Student: The target is a tail assembly chaperone from Enterobacterales. Its site is a group of helices with adjoining loops, including a stretch near the C-terminus.

Target sequence: MAKKVCFNPNPTFSIPVMIPRAGDDDGELIITFKNKQRAELEALEKALSEKLAAQREENKFTNEPTADYLMEICQGWELPEEFNRDNVITLLENYARAFDSISSAYTREMMAIREKN

Starting minibinder, 89 residues: MFKDYLEVVDFLKSKNEKPDKEELSEVFKVLAEDFGLDPDDFTEEEAEEIVDKAYEIVKGNEGGELPKSTDQRKIADEFEKVLKRKRSQ

Computed backbone of the complex, before any changes:
Amino acid sequence: MAKKVCFNPNPTFSIPVMIPRAGDDDGELIITFKNKQRAELEALEKALSEKLAAQREENKFTNEPTADYLMEICQGWELPEEFNRDNVITLLENYARAFDSISSAYTREMMAIREKN
Amino acid sequence: MFKDYLEVVDFLKSKNEKPDKEELSEVFKVLAEDFGLDPDDFTEEEAEEIVDKAYEIVKGNEGGELPKSTDQRKIADEFEKVLKRKRSQ
């Protein structure tokens, strides 16, 4: 069923993200993402890349820059734990591929060119 | 063969050369479907153009300086360029 286009998009959307788990099948995590204008998203990506470059120069590999990015693009998740920066860092430390899975799912939805019915 | 975009990225990073013709077909299918596009709507030349650019984007980020989602957005931009060209011809 086709949805009408509104001038102002919904501020958020929720999709399932499949999180790889060591020695197990992927786990489903439903995340509520923030709808961002293209220029805002590009600025967030640039800020993230600058923090990652700084970590690389220091041979430092923590999840603080990736968690900061997720805090900017996500509004919440369907987990019992509160959605906050410390718990996002913990999630990323517990599931090594979670950042890639979450950020790629977001980009896929934000950049989708497909006709939705 | 590939489960998703992230497996395609890992595959492209593992290569020392551009994908061959068979690999190109499999890579392109996943890239197009990732953005909700039908891979059959593209010519072989258009698919090669996009896969070659995706390979360059991914190999240019081999050290992980950019997140994989940034590469994904750049690849989507290449799809947009091809689609705009198709409609202007």
């Amino acid at each position: 069923m086709a949805k009408k286009v509104c001038f102002n998009p919904n501020p958020t959307f929720s999709i399932p993200v499949m999180i790889p788990r060591a020695g197990d099948d992927d786990g489903e995590l439903i995340i509520t993402f923030k709808n961002k204008q293209r220029a805002e998203l590009e600025a967030l990506e640039k800020a993230l890349s600058e923090k990652l470059a700084a970590q690389r120069e220091e041979n430092k590999f923590t999840n603080e820059p990736t968690a900061d990015y997720l805090m900017e693009i996500c509004q919440g998740w369907e987990l019992p734990e509160e959605f906050n920066r410390d718990n996002v860092i913990t999630l990323l430390e517990n599931y090594a591929r979670a950042f890639d899975s979450i950020s790629s799912a977001y980009t896929r939805e934000m950049m989708a060119i497909r006709e939705k019915n | 063969m590939f489960k998703d975009y992230l497996e395609v990225v890992d595959f492209l990073k593992s290569k020392n050369e551009k994908p061959d013709k068979e690999e190109l077909s499999e890579v392109f299918k996943v890239l197009a479907e990732d953005f909700g596009l039908d891979p059959d709507d593209f010519t072989e030349e258009e698919a090669e153009e996009i896969v070659d650019k995706a390979y360059e984007i991914v190999k240019g980020n081999e050290g992980g300086e950019l997140p994989k989602s940034t590469d994904q957005r750049k690849i989507a931009d290449e799809f947009e360029k091809v689609l705009k060209r198709k409609r202007s011809q």

Tutor: All the structures and outcomes we discuss are computed predictions, with no experimental measurements behind them.

Student: The first candidate is E65→D. Binder E65 sits in a loop and only grazes target S49, L52 and R56. What happens?

Tutor: Predicted binding is essentially unchanged, so the starting design stays. D65 hydrogen-bonds through its backbone to target S49, rests against A53 and forms a salt bridge with R56. However, binder F35 loses its backbone hydrogen bond to target R114, which may cancel the benefit.

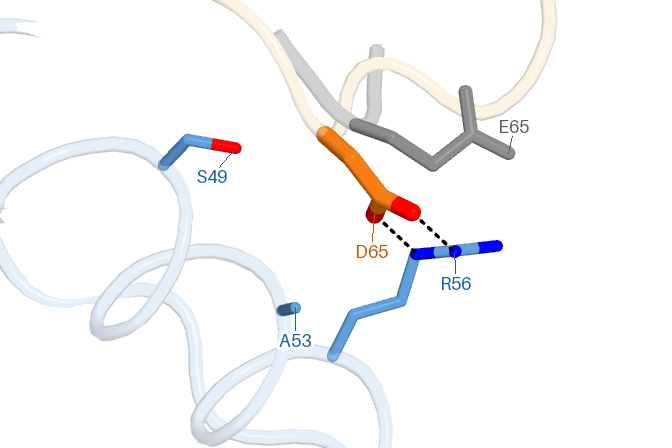
E65→D, with the old side chain gray, the new one orange, and target S49, A53 and R56 blue. Dashes in these pictures mark polar contacts in a single prediction; only those that persist from model to model count as bonds in the text.

Student: What about Q72→N? In binder helix 4, Q72 lies against target S104 and T107 and hydrogen-bonds to the S104 backbone.

Tutor: That is a large predicted loss. The complex cannot be modelled reliably, so the new contacts are unknown. Asparagine keeps the amide but is a carbon shorter, and may not reach the target backbone.

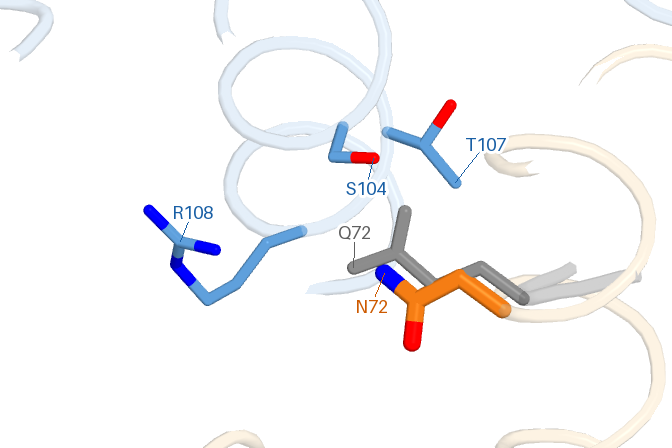
Q72→N beside target S104, T107 and R108.

Student: Next come G63→Y and D77→E together. Loop residue G63 brushes target R56, while D77 in helix 4 forms a salt bridge with target R38.

Tutor: This candidate is expected to be a stronger binder and becomes the best design so far. The contacts don't explain why: Y63 still only brushes target R56, and E77 sits near the like charge of target E42. Neither mutation can be credited alone.

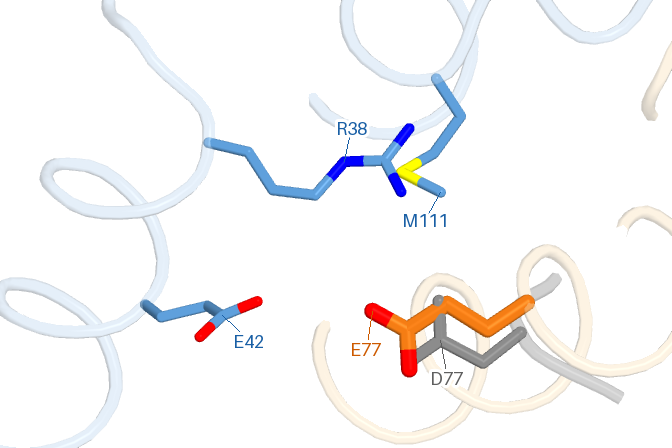
D77→E near target R38, E42 and M111.

Student: With those carried forward, what does Q72→T do to the glutamine's hold on target S104 and T107?

Tutor: It gives a predicted loss, so Q72 stays. T72 hydrogen-bonds to target S104 and meets T107 and R108, but the bond to the S104 backbone is gone, and binder R73 no longer lies against target E45. As with asparagine, the side chain is probably too short.

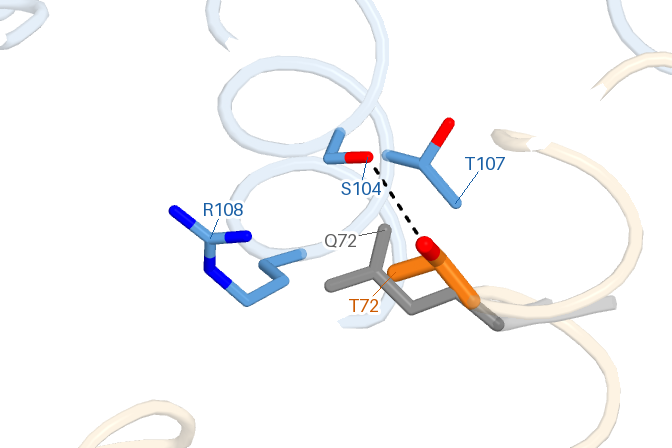
Q72→T with target S104, T107 and R108.

Student: E65→D comes up again, now alongside Y63 and E77. E65 still only skims target S49, L52 and R56.

Tutor: Here it is a predicted gain, and it is kept. D65 makes the same contacts as before with target S49, A53 and R56. This time binder F35 keeps its backbone bond and also settles against target R108. The shorter acid seems to fit this spot, with a benefit that depends on the rest of the interface holding.

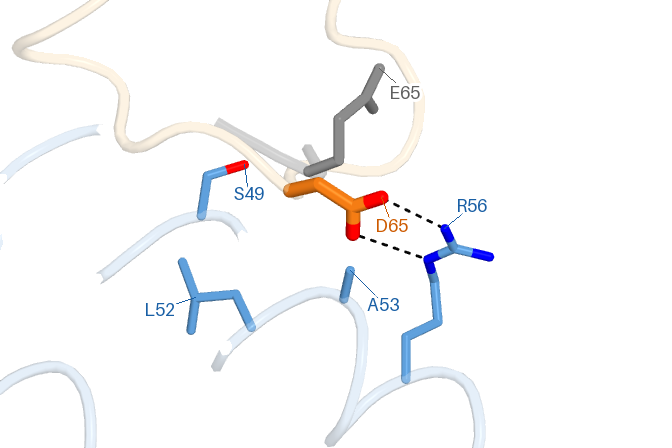
E65→D facing target S49, L52, A53 and R56.

Student: How about D10→K with D34→E? D10 in helix 1 pairs with target R97. D34 in helix 2 holds target R108 through a salt bridge and a backbone hydrogen bond.

Tutor: The pair is expected to make a weaker binder and is dropped. E34 preserves those links, but K10 has no lasting partner, and packing is lost between binder F35 and target R108, and between binder P67 and target F99. Reversing a charge that faced arginine is a plausible cause, though it isn't isolated.

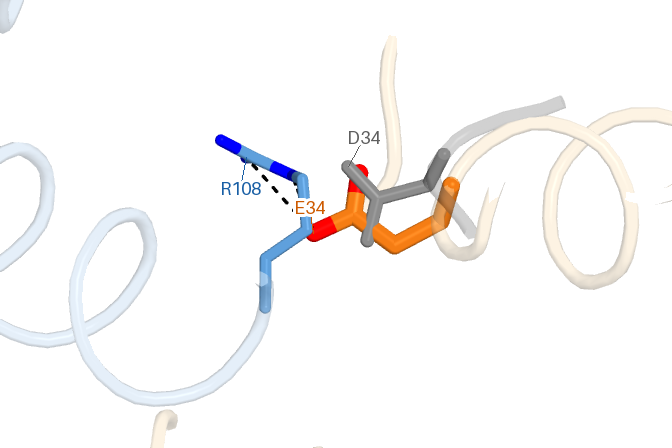
D34→E next to target R108.

Student: And D65→Y with E77→Q? D65 engages target S49, A53 and R56, while E77 lies close to target E42.

Tutor: A predicted loss, so neither is kept. Y65 retains only the contact with target A53, and binder Y63 comes off target R56. Q77 just grazes target M111. Relieving the repulsion at position 77 apparently doesn't make up for the aspartate's polar contacts.

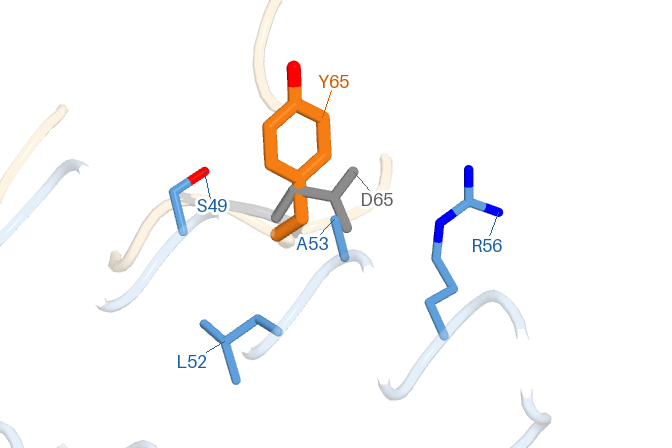
D65→Y beside target S49, L52, A53 and R56.

Student: Then D10→Y with D65→V, replacing the acids that pair with target R97 and R56?

Tutor: The predicted loss is large. Y10 hardly reaches target D100, V65 only skims the patch around target R56, and binder D34 loses its salt bridge to target R108. Losing these charge pairs probably matters, but the two mutations cannot be separated.

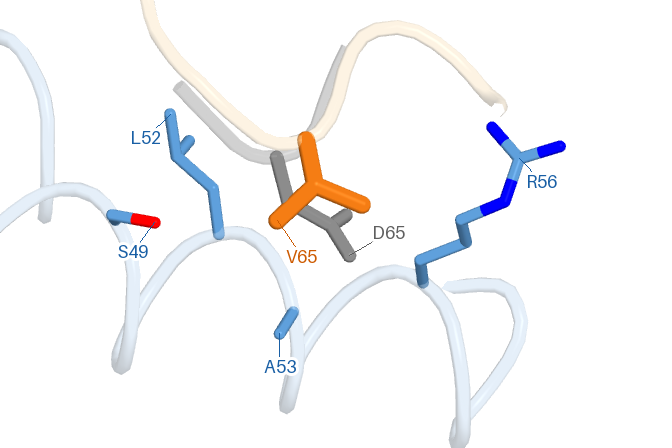
D65→V with target S49, L52, A53 and R56.

Student: What does D41→N do? That binder loop residue has no consistent contact with the target.

Tutor: The prediction hardly moves, and D41 stays. N41 gains a hydrogen bond to target E115, but a peripheral bond that competes with water may be worth little.

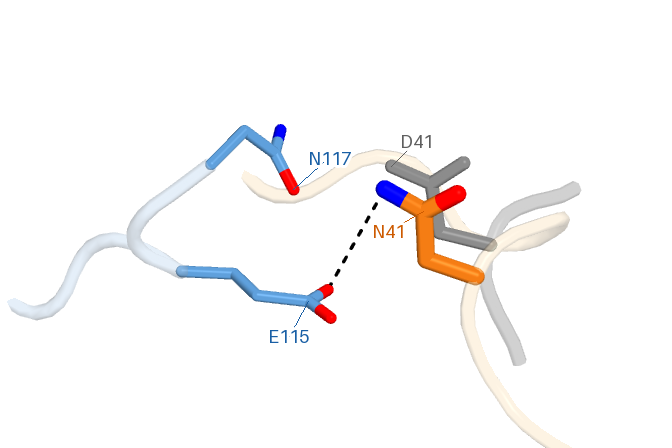
D41→N near target E115 and N117.

Student: Now F35→L with E77→N. F35 in helix 2 lies against target R108 and I113, with a backbone bond to R114. E77 neighbors target E42.

Tutor: This is expected to be a much weaker binder and is set aside. L35 keeps only the contact with target I113, N77 scarcely meets target M111, and binder T70 leaves target E45. The missing backbone bond could be responsible, as could the shorter, neutral residue at 77.

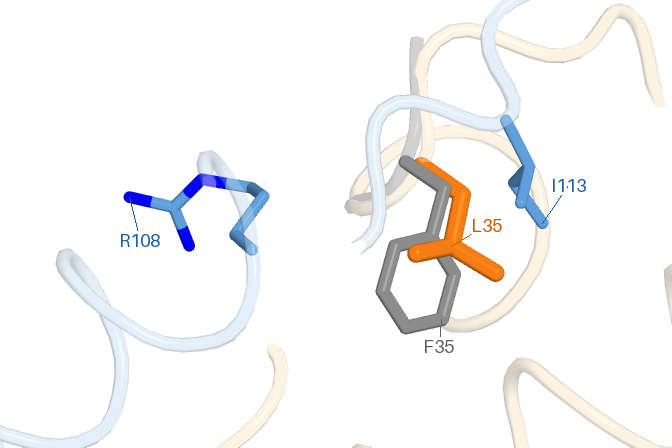
F35→L against target R108 and I113.

Student: What about F35→V alone, starting from the same contacts with target R108, I113 and R114?

Tutor: A large predicted gain makes this the best design so far. V35 nestles against target I113 and forms backbone-to-backbone hydrogen bonds with I113 and R114. Binder L6 now meets target S104 and binder R87 pairs with target E115, although binder D34 loses its backbone bond to target R108. Compact valine may let the target loop lie closer than phenylalanine or leucine does.

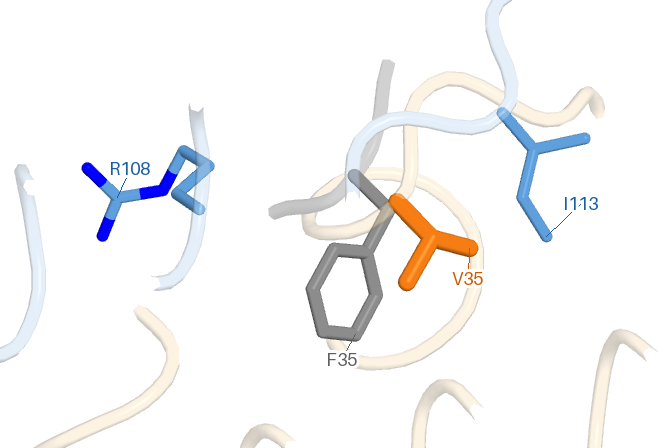
F35→V against target R108 and I113.

Student: On that design, consider K68→D with S88→A, both in helix 4. K68 lies against target D100 in a salt bridge, and S88 has no regular partner.

Tutor: The result is a predicted loss, so both are discarded. D68 puts a negative charge beside target D100, while A88 remains out of contact. Turning attraction into repulsion is the likelier cause.

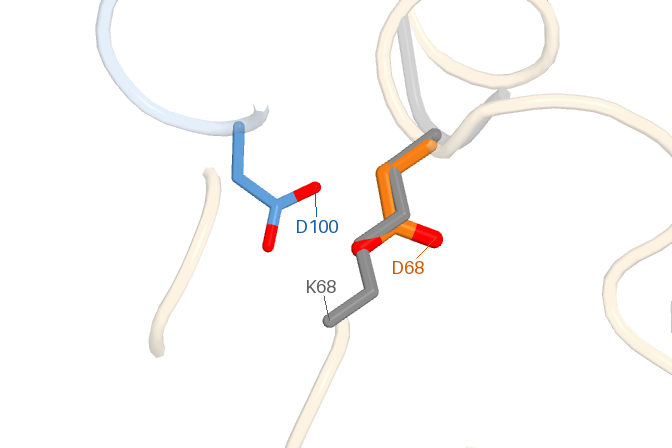
K68→D opposite target D100.

Student: And S69→K? This helix 4 serine sits against target S103.

Tutor: Predicted binding falls sharply, and S69 stays. No trustworthy arrangement of the complex emerges. My inference is that a long, charged lysine cannot fit where serine tucks against the target helix.

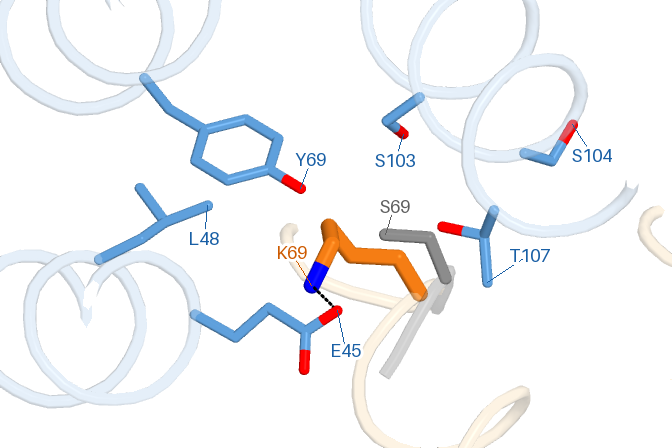
Binder S69→K among target E45, L48, Y69, S103, S104 and T107.

Student: What of G36→E? This loop glycine lightly touches target R114, E115 and K116.

Tutor: It is expected to bind about equally well and isn't adopted. E36 lies along target R114 and K116, forms a salt bridge with R114 and makes backbone bonds with E115 and K116. The added contacts don't explain the flat result, though ordering a flexible tail may carry a cost.

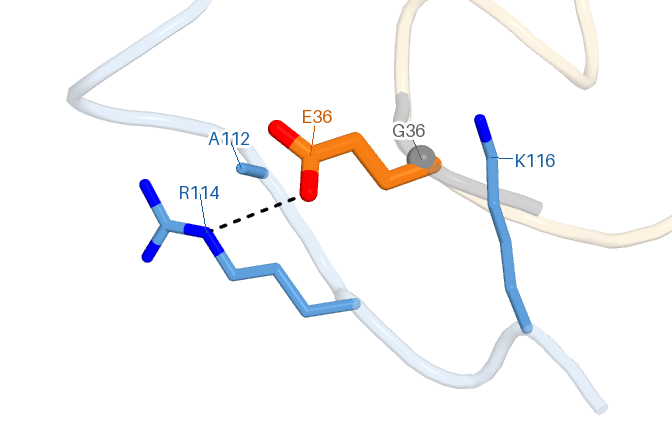
G36→E beside target A112, R114 and K116.

Student: How does Y63→L fare? By now the loop tyrosine rests on target R56.

Tutor: There is no appreciable predicted change, so Y63 remains. Leucine also rests on target R56, and binder L83 picks up a contact with target E115. The aromatic ring seems dispensable.

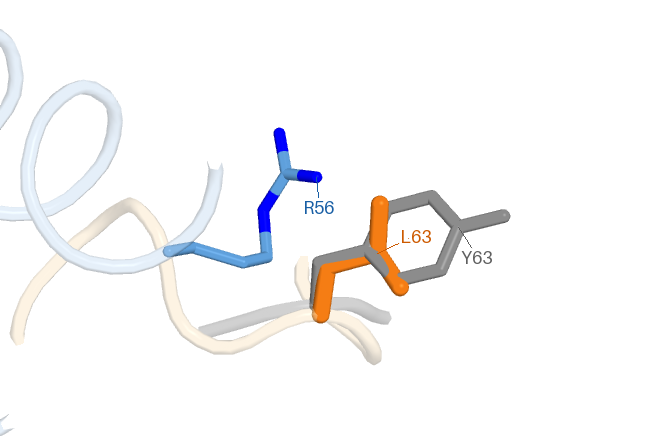
Y63→L next to target R56.

Student: Next is S69→L with E77→Y. The serine touches target S103, and the glutamate is near target E42.

Tutor: That brings a large predicted loss, and neither is kept. The binder's placement is too uncertain to read contacts from. Together with the lysine result, it suggests that position 69 has little room, though the tyrosine may contribute.

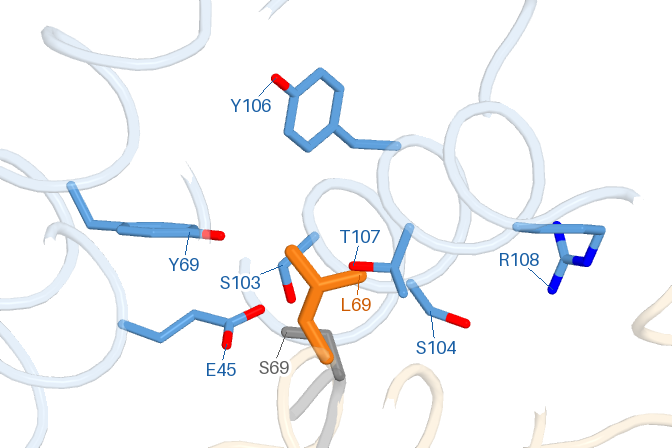
Binder S69→L, laid onto the earlier design's pose, near target Y69, S103, S104 and T107.

Student: What about E80→N? In helix 4, E80 forms a salt bridge with target R38 and leans on target I113.

Tutor: The candidate is expected to be a far weaker binder, so E80 stays. N80 loses the salt bridge and hardly reaches target I113. Binder T70 and R73 also lose packing against target E45, and binder Q72 loses a hydrogen bond to target S104. Glutamate's charge and length may help seat the whole helix.

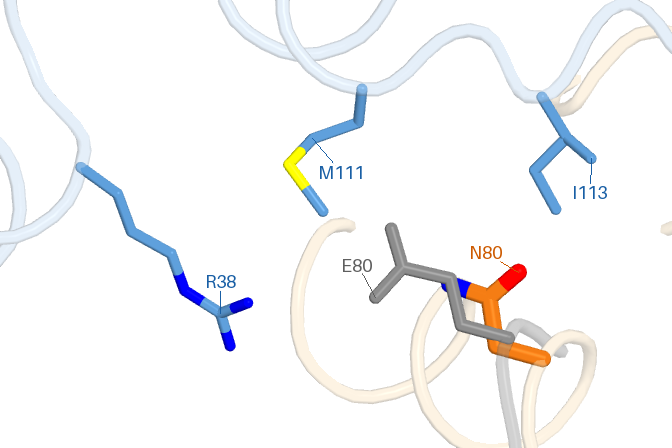
E80→N with target R38, M111 and I113.

Student: And G36→Q, at the glycine that brushes target R114, E115 and K116?

Tutor: Predicted binding is about level, so glycine remains. Q36 contacts target A112 and R114 and hydrogen-bonds to R114, while binder D34 loses its salt bridge with target R108. As with glutamate, extra contacts here appear to bring no net benefit.

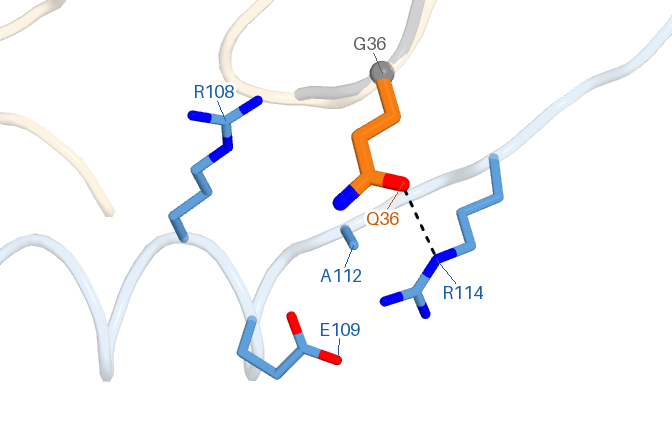
G36→Q near target R108, E109, A112 and R114.

Student: What happens with L66→E? This loop leucine lies against target S49.

Tutor: It yields a predicted gain and is kept. E66 only grazes target S49, so the contacts don't account for it. A charged side chain may simply suit a partly exposed loop better.

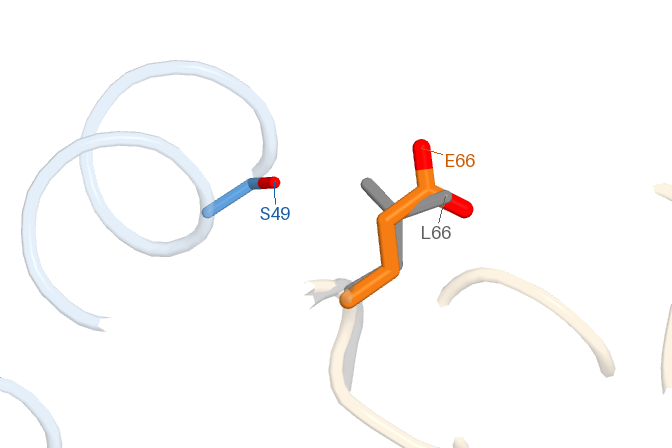
L66→E beside target S49.

Student: Which design is best overall?

Tutor: The one carrying F35→V, G63→Y, E65→D, L66→E and D77→E. It is expected to be a much stronger binder than the start, and its interface is modelled with confidence.

Final sequence: MFKDYLEVVDFLKSKNEKPDKEELSEVFKVLAEDVGLDPDDFTEEEAEEIVDKAYEIVKGNEYGDEPKSTDQRKIAEEFEKVLKRKRSQ

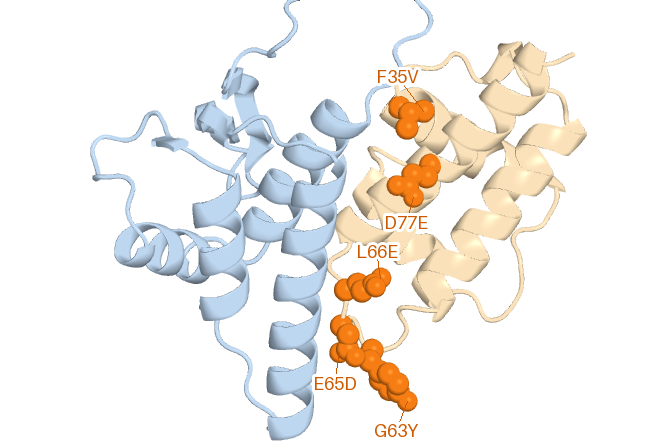
The final complex, with the target pale blue, the binder pale orange and the side chains that differ from the start as orange spheres.

Student: So what does this target want from a binder?

Tutor: The predictions favor a closely seated helix 4 with complementary charges. Binder K68 pairs with target D100, R73 with target E42 and E45, and R87 with target E115. In the final model, binder E77 and E80 both pair with target R38. Position 69 favors a small side chain against target S103, and position 72 favors glutamine's reach to the target S104 backbone.

Around target M111 and I113, the models place nonpolar binder residues: V35, L37, A76 and L83. Compact valine is favored at 35, where the binder's backbone bonds to the target loop. In the binder loop before helix 4, the predictions favor aspartate at 65 facing target R56 and glutamate at 66, while tyrosine or leucine serves at 63.

They argue against bulk at 69, shorter side chains at 72 or 80 and, less certainly because those mutations came in pairs, charge reversal at 10 or 68. Added contacts at 36 and 41 bring no predicted gain.